The target is an ELMO domain-containing protein from asterids, a group of flowering plants; the sequence may cover just one domain.

Target sequence: MGWQGSDPSTDFRGGGYVSLENLIFFAKFYLDAFQSLLHKRDGSRAEWEYPFAVAGINLSFMLVQMLDLQSGKPTTMAGIRFLEFLSEDEMAFDNLYCVAFRLMDAQWLAKRASYMEFNDVLKSTRTQLERELALEDVFSVRDLPAYNLLKR

Its site is mostly helical. Nonpolar residues such as V64, L69, F82, L83, L86 and F93 lie alongside the acidic E21, E90 and D94 and a loop containing G72 and K73.

The binder is a 76-residue minibinder with this starting sequence: SRDIAIYNQLKIIARFIMFALGFNTEDYSDLSDDQRKELFKEIKEYLTKFAEENPEYKDVAEEFLEEEYKEIFENR

The two are predicted to dock like this:
């Protein structure tokens, strides 16, 4: 029984495992940004870099919780706004995942974080996404200020 | 519409269920019969609970489950 056969009833609250489909989408549609995450050259990053797979899992958990994806009735602005995006774009989650990943990396660099600060950076990333999702001029994932991180 | 948004939300959740089970996400045709049964069982359990908690979307959940059955078992 590999990890694939672990008890699926124990943790559906955030995916539980690395979201392979999200990473495939990221590499397919935002290749330069994806490669930037894989080919970091900062000396301090090389020594104190966060594990790529751990970030991917935690971003998936964070997004499910932040957006209240298991509810048909989200009450936060982030959840309400995201349902609006989904009515127009079936790929909205995949796009937001890419934004979240790039934003987490930017927050990591800005804080000069070590692995001991991983949860702090994840929380900071969530806070920034919630603020951006609440902006009046955001009507799709492409309108988020952090979306610009995928263009680089 | 809100029904379209919820349907798309359920698609996202189904992908997380597949990942939690460790199955290939690109094509249901790569799954064994046992894997297909396990996947559908977990999706059905989730949708039953979702519909209980969200009665206004019961029809959306049932439609989704019918389409997932076709995708998992009948599209080969």
């Amino acid at each position: 029984m590999g990890w694939q056969g672990s008890d699926p009833s124990t943790d559906f609250r955030g995916g539980g495992y690395v979201s392979l489909e999200n990473l495939i989408f990221f590499a397919k549609f935002y290749l330069d940004a994806f490669q930037s995450l894989l080919h970091k050259r900062d000396g301090s990053r090389a020594e104190w870099e966060y594990p790529f797979a751990v970030a991917g899992i935690n971003l998936s958990f964070m997004l499910v919780q932040m957006l209240d994806l298991q509810s048909g009735k989200p009450t936060t602005m982030a959840g309400i706004r995201f349902l609006e995006f989904l009515s127009e774009d079936e790929m909205a989650f995949d796009n937001l995942y890419c934004v979240a990943f790039r934003l987490m990396d930017a927050q990591w660099l800005a804080k000069r974080a070590s692995y001991m600060e991983f949860n702090d950076v994840l929380k900071s990333t969530r806070t920034q996404l919630e603020r951006e999702l609440a902006l009046e001029d955001v009507f799709s994932v492409r309108d988020l200020p952090a979306y610009n991180l995928l263009k680089r | 519409s809100r029904d379209i948004a919820i349907y798309n939300q359920l698609k996202i959740i189904a992908r997380f269920i597949m990942f939690a089970l460790g199955f290939n996400t690109e094509d249901y045709s790569d799954l064994s019969d046992d894997q297909r049964k396990e996947l559908f069982k977990e999706i059905k359990e989730y949708l039953t609970k979702f519909a209980e908690e969200n009665p206004e979307y019961k029809d959306v959940a049932e439609e989704f489950l019918e389409e997932e059955y076709k995708e998992i078992f009948e599209n080969r």

Every structure here is computed, and every gain, loss or tie is an estimate rather than a measurement. Each round alters the reference, the best design so far, and its changes are kept only if it ranks better. Residues belong to the binder unless marked as the target's.

## Round 1: positions 4 and 9

What do I4→L and Q9→H do in the first helix?

Prediction: The variant ranks far worse, with no reliable placement on the target. In the reference, I4 rests on target S87 and Q9 hydrogen-bonds to the backbone of target L69 and S71. Either change could disturb that fit.

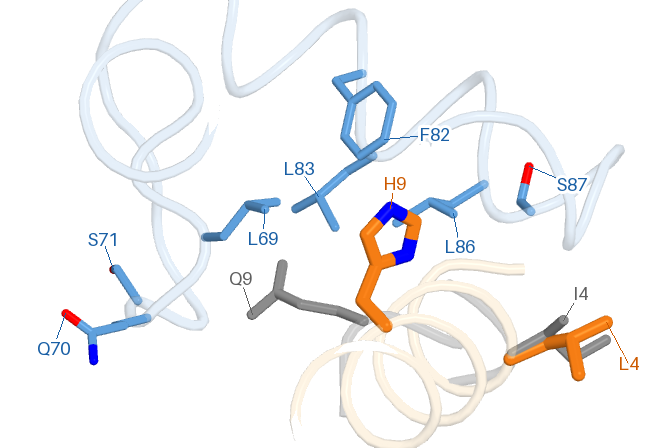
Q9→H and I4→L overlaid on the reference near target L69, S71 and S87, with old side chains gray, new ones orange and target residues blue. Throughout, dashed lines are the polar contacts of just the one model drawn; the text follows the consensus of the predictions, so the two can differ.

## Round 2: positions 20, 22 and 42

How do A20→D, G22→L and E42→H fare?

Prediction: Predicted binding is essentially unchanged. A20 lay against target F12 and Y17, E42 grazed target F12, and G22 had no lasting contact. No replacement engages the target steadily, suggesting these contacts contribute little.

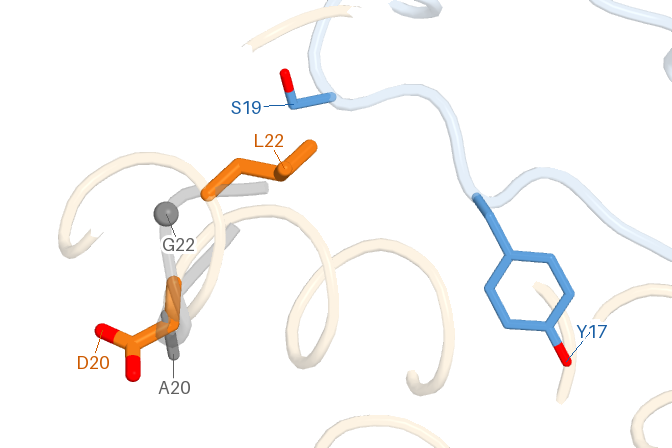
A20→D and G22→L near target Y17 and S19.

## Round 3: positions 5, 13 and 57

What follows from A5→V, I13→V and Y57→F?

Prediction: A much weaker binder is expected, and its position is uncertain. A5 fits against target L83, L86 and S87, where valine may be crowded. Shortening I13 could also loosen contact with target L69, while Y57, beside target G72, loses its hydroxyl.

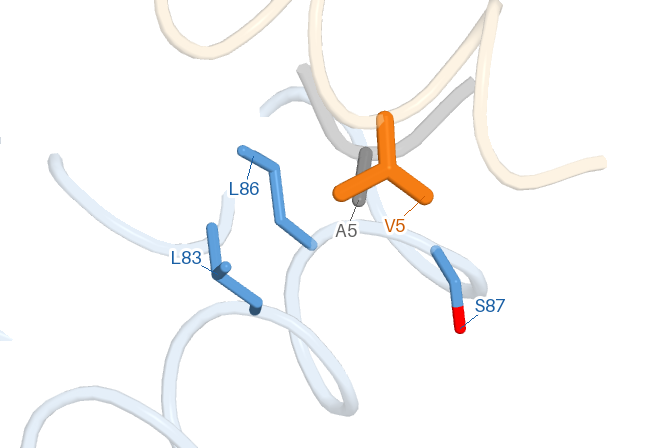
A5→V beside target L83, L86 and S87.

## Round 4: positions 15, 16 and 50

What happens with R15→E, F16→L and F50→H?

Prediction: The predicted effect is strongly negative, leaving no dependable model of the complex. R15 forms salt bridges with target E21 and D94, which would probably repel glutamate. The other changes also alter packing, F16 on target S60, V64 and F93, and F50 on target G72.

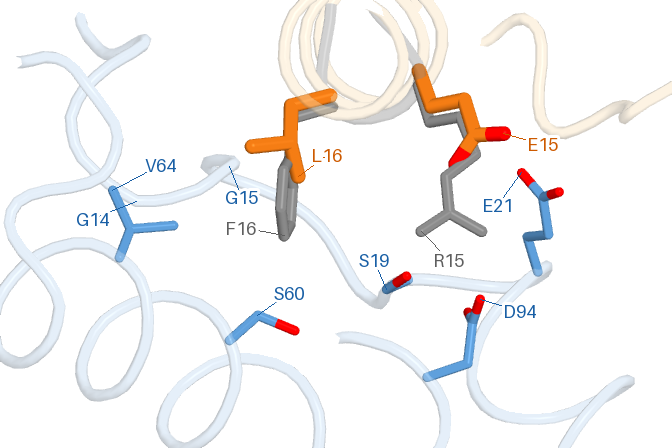
F16→L and R15→E overlaid on the reference near target E21, V64 and D94.

## Round 5: positions 21 and 46

Do L21→W and Y46→L matter?

Prediction: The design ranks much worse and finds no convincing fit. L21 has no persistent target contact and Y46 only brushes target L69 and Q70, so the contacts do not explain this.

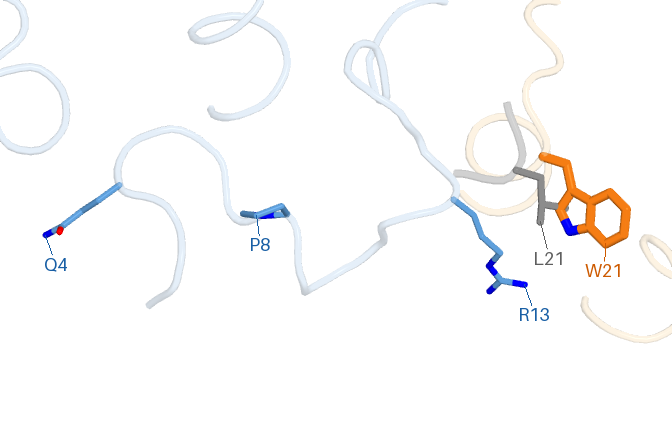
L21→W with target Q4, P8 and R13.

## Round 6: positions 8, 16 and 50

How does the binder respond to N8→K, F16→L and F50→R?

Prediction: It is predicted to bind far more weakly, in no well-defined orientation. N8 hydrogen-bonds to the backbone of target L86 and lies against target E90. Lysine could suit that acid, but aromatic packing at 16 and 50 is removed too, so the cause is unresolved.

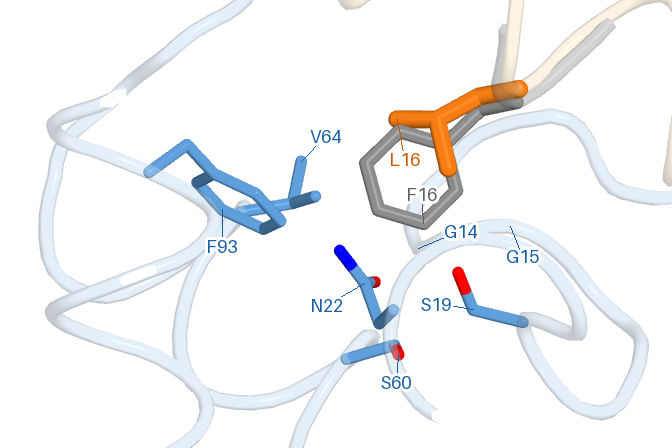
F16→L overlaid on the reference near target S60, V64 and F93.

## Round 7: positions 8, 26 and 42

What about N8→S, E26→L and E42→Q?

Prediction: Predicted binding is sharply reduced, and the arrangement is unclear. E26 and E42 only skim target I24 and F12, respectively. Serine may be too short to reach the backbone of target L86, though it is not tested alone.

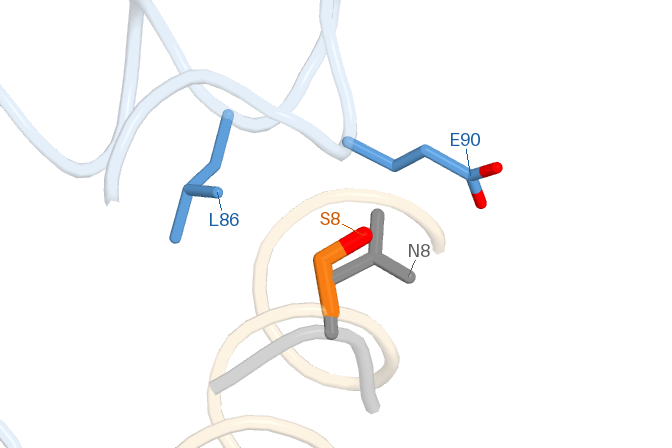
N8→S beside target L86 and E90.

## Round 8: positions 8 and 46

Where do N8→M and Y46→T lead?

Prediction: This pair ranks far worse, without a trustworthy docking position. Methionine cannot donate the hydrogen bond that N8 gives target L86. Threonine also removes a large ring near target L69 and Q70, and either loss could matter.

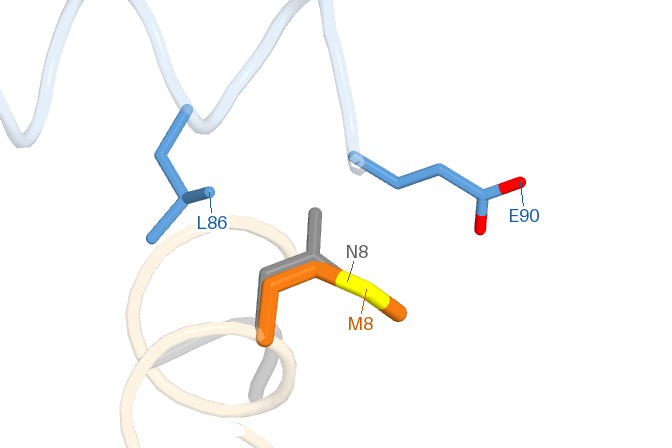
N8→M beside target L86 and E90.

## Round 9: position 9

What does Q9→L do by itself?

Prediction: The predicted effect is large and negative, with no settled binding arrangement. Leucine's side chain cannot replace the hydrogen bonds to the backbone of target L69 and S71, on which this reference appears to depend.

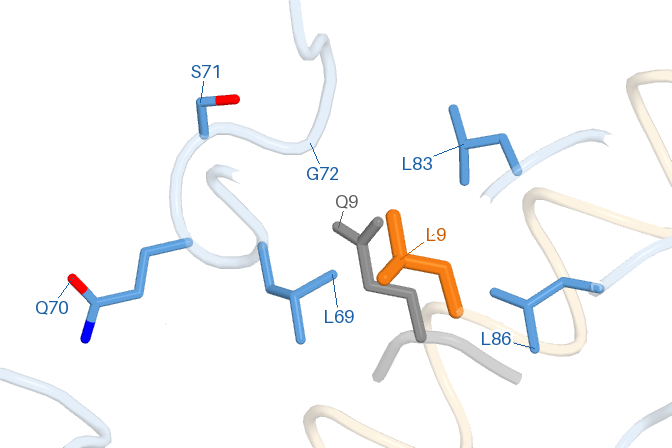
Q9→L near target L69, S71 and L83.

## Round 10: positions 6, 19 and 50

What comes of I6→V, F19→P and F50→H?

Prediction: Predicted binding is greatly reduced, and the binder cannot be placed with confidence. I6 touches target G72 and L83, F19 target S19 and E21, and F50 target G72. All three shrink, and proline may additionally distort the first helix.

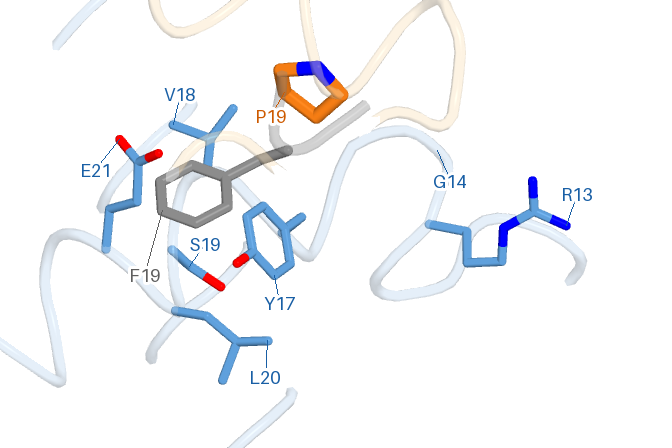
F19→P near target Y17, S19 and E21.

## Round 11: positions 8, 16 and 26

How do N8→R, F16→Q and E26→S compare with the reference?

Prediction: The variant ranks better and becomes the reference. R8 keeps the backbone hydrogen bond to target L86 and adds one to target S87, with its positive charge near target E90. Q16 gives up target F93 but hydrogen-bonds to target S60 and still touches target V64. S26 makes only light contact.

The binder shifts, and N24 gains hydrogen bonds to the backbone of target V18 and L20. Salt bridges from K11 to target E90 and R15 to target D94 disappear. The new hydrogen bonds may outweigh these losses, but no single change can be credited.

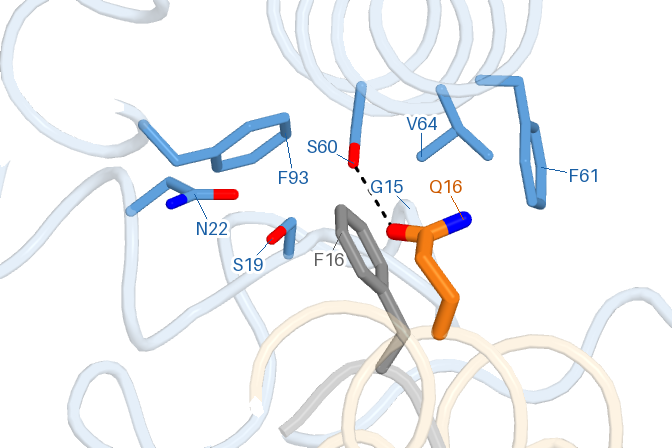
F16→Q among target S60, F61, V64 and F93.

## Round 12: position 19

Does F19→Y make a difference?

Prediction: It ranks about the same, so F19 stays. The hydroxyl-bearing side chain hydrogen-bonds to target S19, and R15 regains target D94. However, packing on target Y17 and V18 is lost, along with N24's hydrogen bonds, so gains and losses seem to cancel.

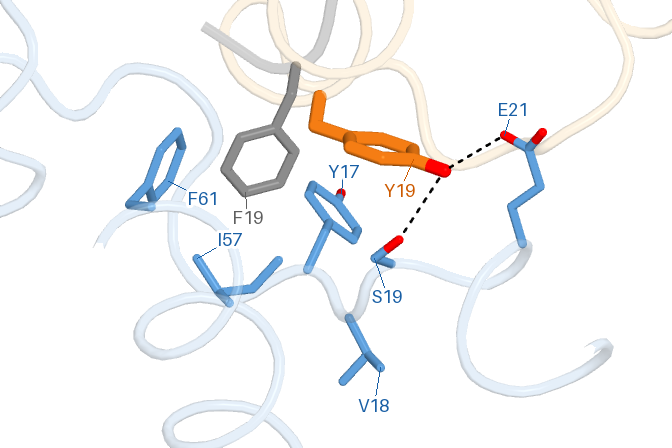
F19→Y near target Y17, V18 and S19.

## Round 13: positions 5, 16 and 57

What is the effect of A5→L, Q16→R and Y57→L?

Prediction: The design is expected to be a far weaker binder, with no clear seat on the target. Leucine may crowd target L83, L86 and S87, while arginine brings bulk and charge toward target V64. Y57 has only glancing contact with target G72.

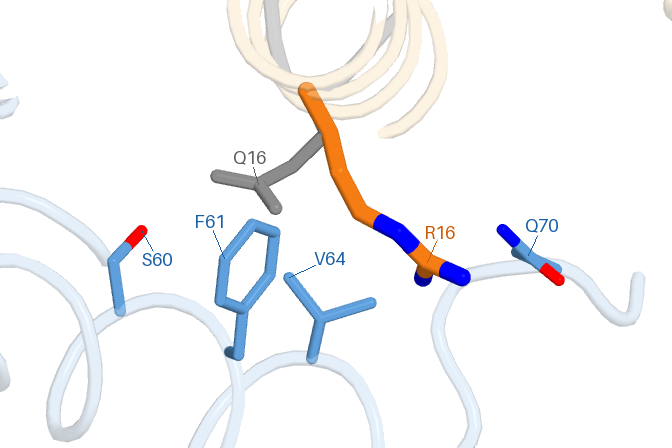
Q16→R overlaid on the reference near target S60, F61 and V64.

## Round 14: positions 2, 9 and 19

How do R2→K, Q9→H and F19→W perform?

Prediction: Predicted binding is reduced. K2 loses R2's contact with target L83, H9 hydrogen-bonds to the backbone of target L69 and G72 instead of L69 and S71, and W19 trades target S19 for E21. As the binder shifts, I12 leaves target F93 and I13 leaves target L69 and Q70. That lost packing may explain the decline.

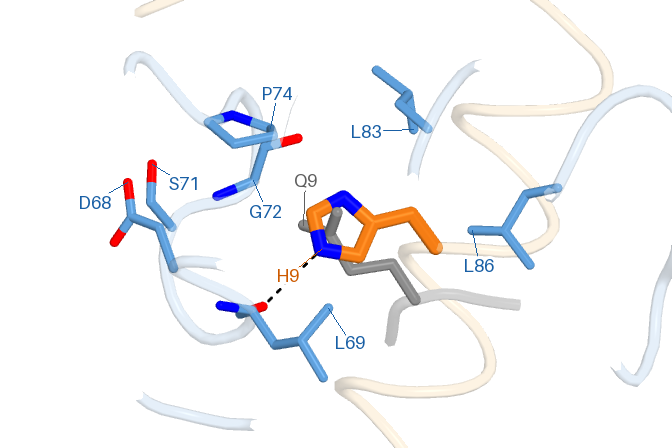
Q9→H near target L69, G72 and P74.

## Round 15: positions 15, 16 and 19

What results from R15→E, Q16→T and F19→Y?

Prediction: The combination ranks far worse and yields no credible complex. F19→Y was neutral alone, pointing toward the other changes. E15 would face the like-charged target E21, and T16 may fall short of target S60 and V64.

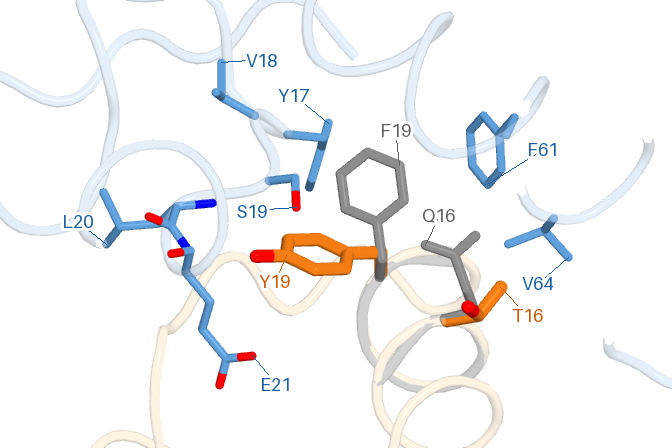
F19→Y and Q16→T overlaid on the reference near target S19, F61 and V64.

## Round 16: positions 13 and 24

What happens with I13→M and N24→Y?

Prediction: Tighter binding is predicted, and both changes enter the reference. Flexible M13 keeps contact with target L69 and Q70 and also reaches target V64. In the loop, Y24 gives up N24's hydrogen bonds and lies against target I57. Added nonpolar contact plausibly helps, though the changes' shares are unknown.

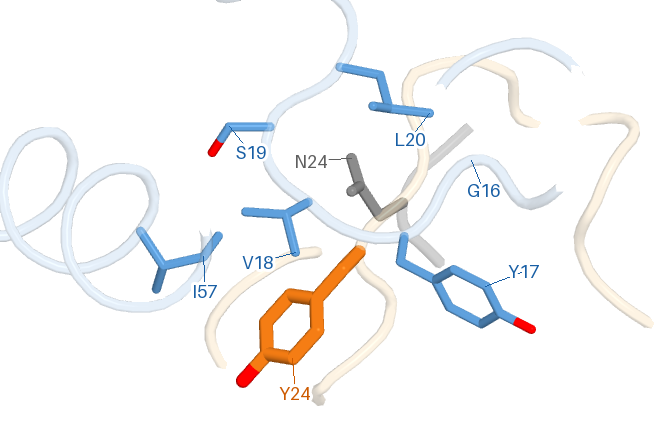
N24→Y near target Y17, L20 and I57.

## Round 17: position 9

What does Q9→L do in the present reference?

Prediction: Predicted binding is improved, and L9 is kept. Glutamine's hydrogen bonds give way to leucine packing against target L69 and L83. F50 and N54 now engage target S71, and E53's backbone bonds to target K73, although Q16 loses its bond to target S60.

The same change was strongly unfavorable in round 9. The changes retained since then may hold the binder well enough to make Q9's hydrogen bonds dispensable.

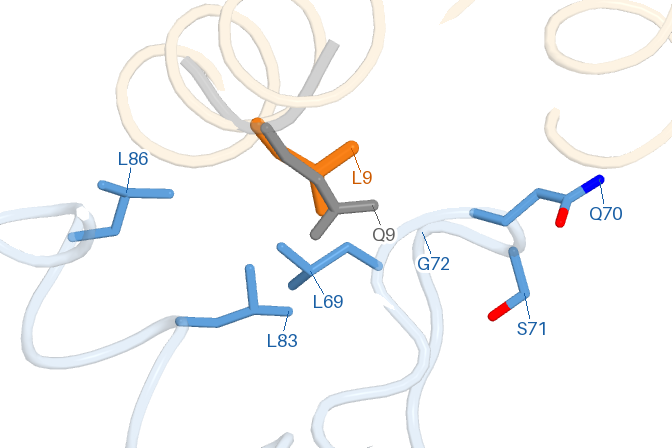
Q9→L beside target L69, S71 and L83.

## Round 18: positions 5, 6 and 8

How do A5→Q, I6→L and R8→Y turn out?

Prediction: The variant ranks much worse, its placement unresolved. Tyrosine is unlikely to reproduce R8's hydrogen bonds to the backbone of target L86 and S87, and glutamine may crowd those same residues. I6 makes only slight contact with target G72.

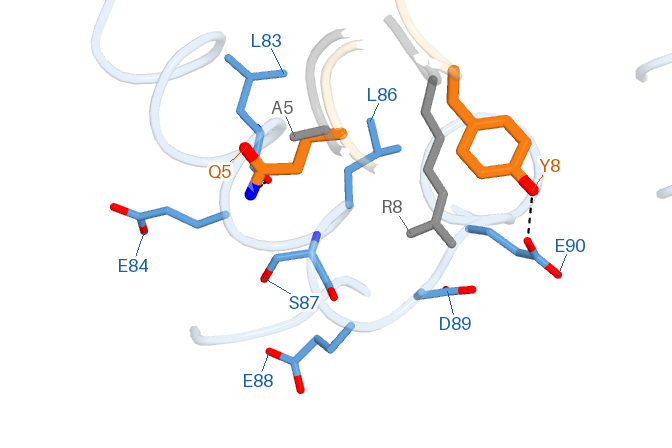
R8→Y and A5→Q near target L86, S87 and E90.

## The resulting design

The best design comes from round 17 and carries N8→R, Q9→L, I13→M, F16→Q, N24→Y and E26→S. It ranks far better than the start, and its interface is confidently modelled.

Final sequence: SRDIAIYRLLKIMARQIMFALGFYTSDYSDLSDDQRKELFKEIKEYLTKFAEENPEYKDVAEEFLEEEYKEIFENR

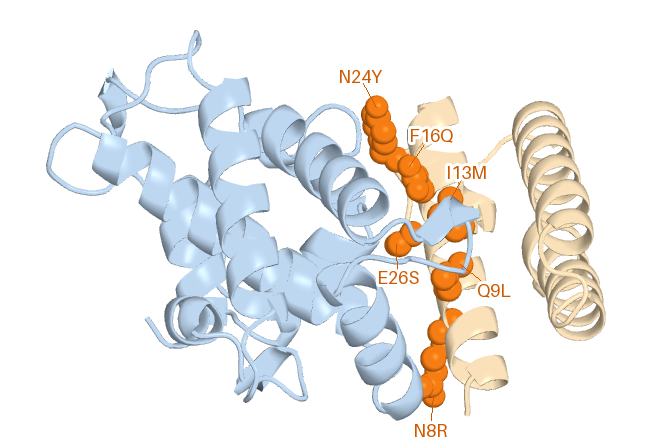
The final complex, with the target pale blue, the binder pale orange and side chains differing from the start as orange spheres.

## What the predictions favor

The first helix carries most of the interface. The predictions favor nonpolar L9, I12 and M13 against the patch formed by target V64, L69, F82, L83, L86 and F93, with leucine at 9 favored only in the later background. Beside this patch, they favor arginine at 8 for the backbone of target L86 and S87, and at 15 for target E21 and D94.

Further along, Q16 meets target F61 and V64, position 19 accepts phenylalanine or tyrosine, and Y24 covers target Y17, L20 and I57. Y46, F50, E53 and N54 hold the target's Q70 to K73 stretch, largely through hydrogen bonds involving backbone atoms.

The predictions argue against enlarging A5, making position 15 acidic, placing proline at 19, or replacing the aromatic rings at 46 and 50. These cautions are tentative, since each comes from changes made in combination.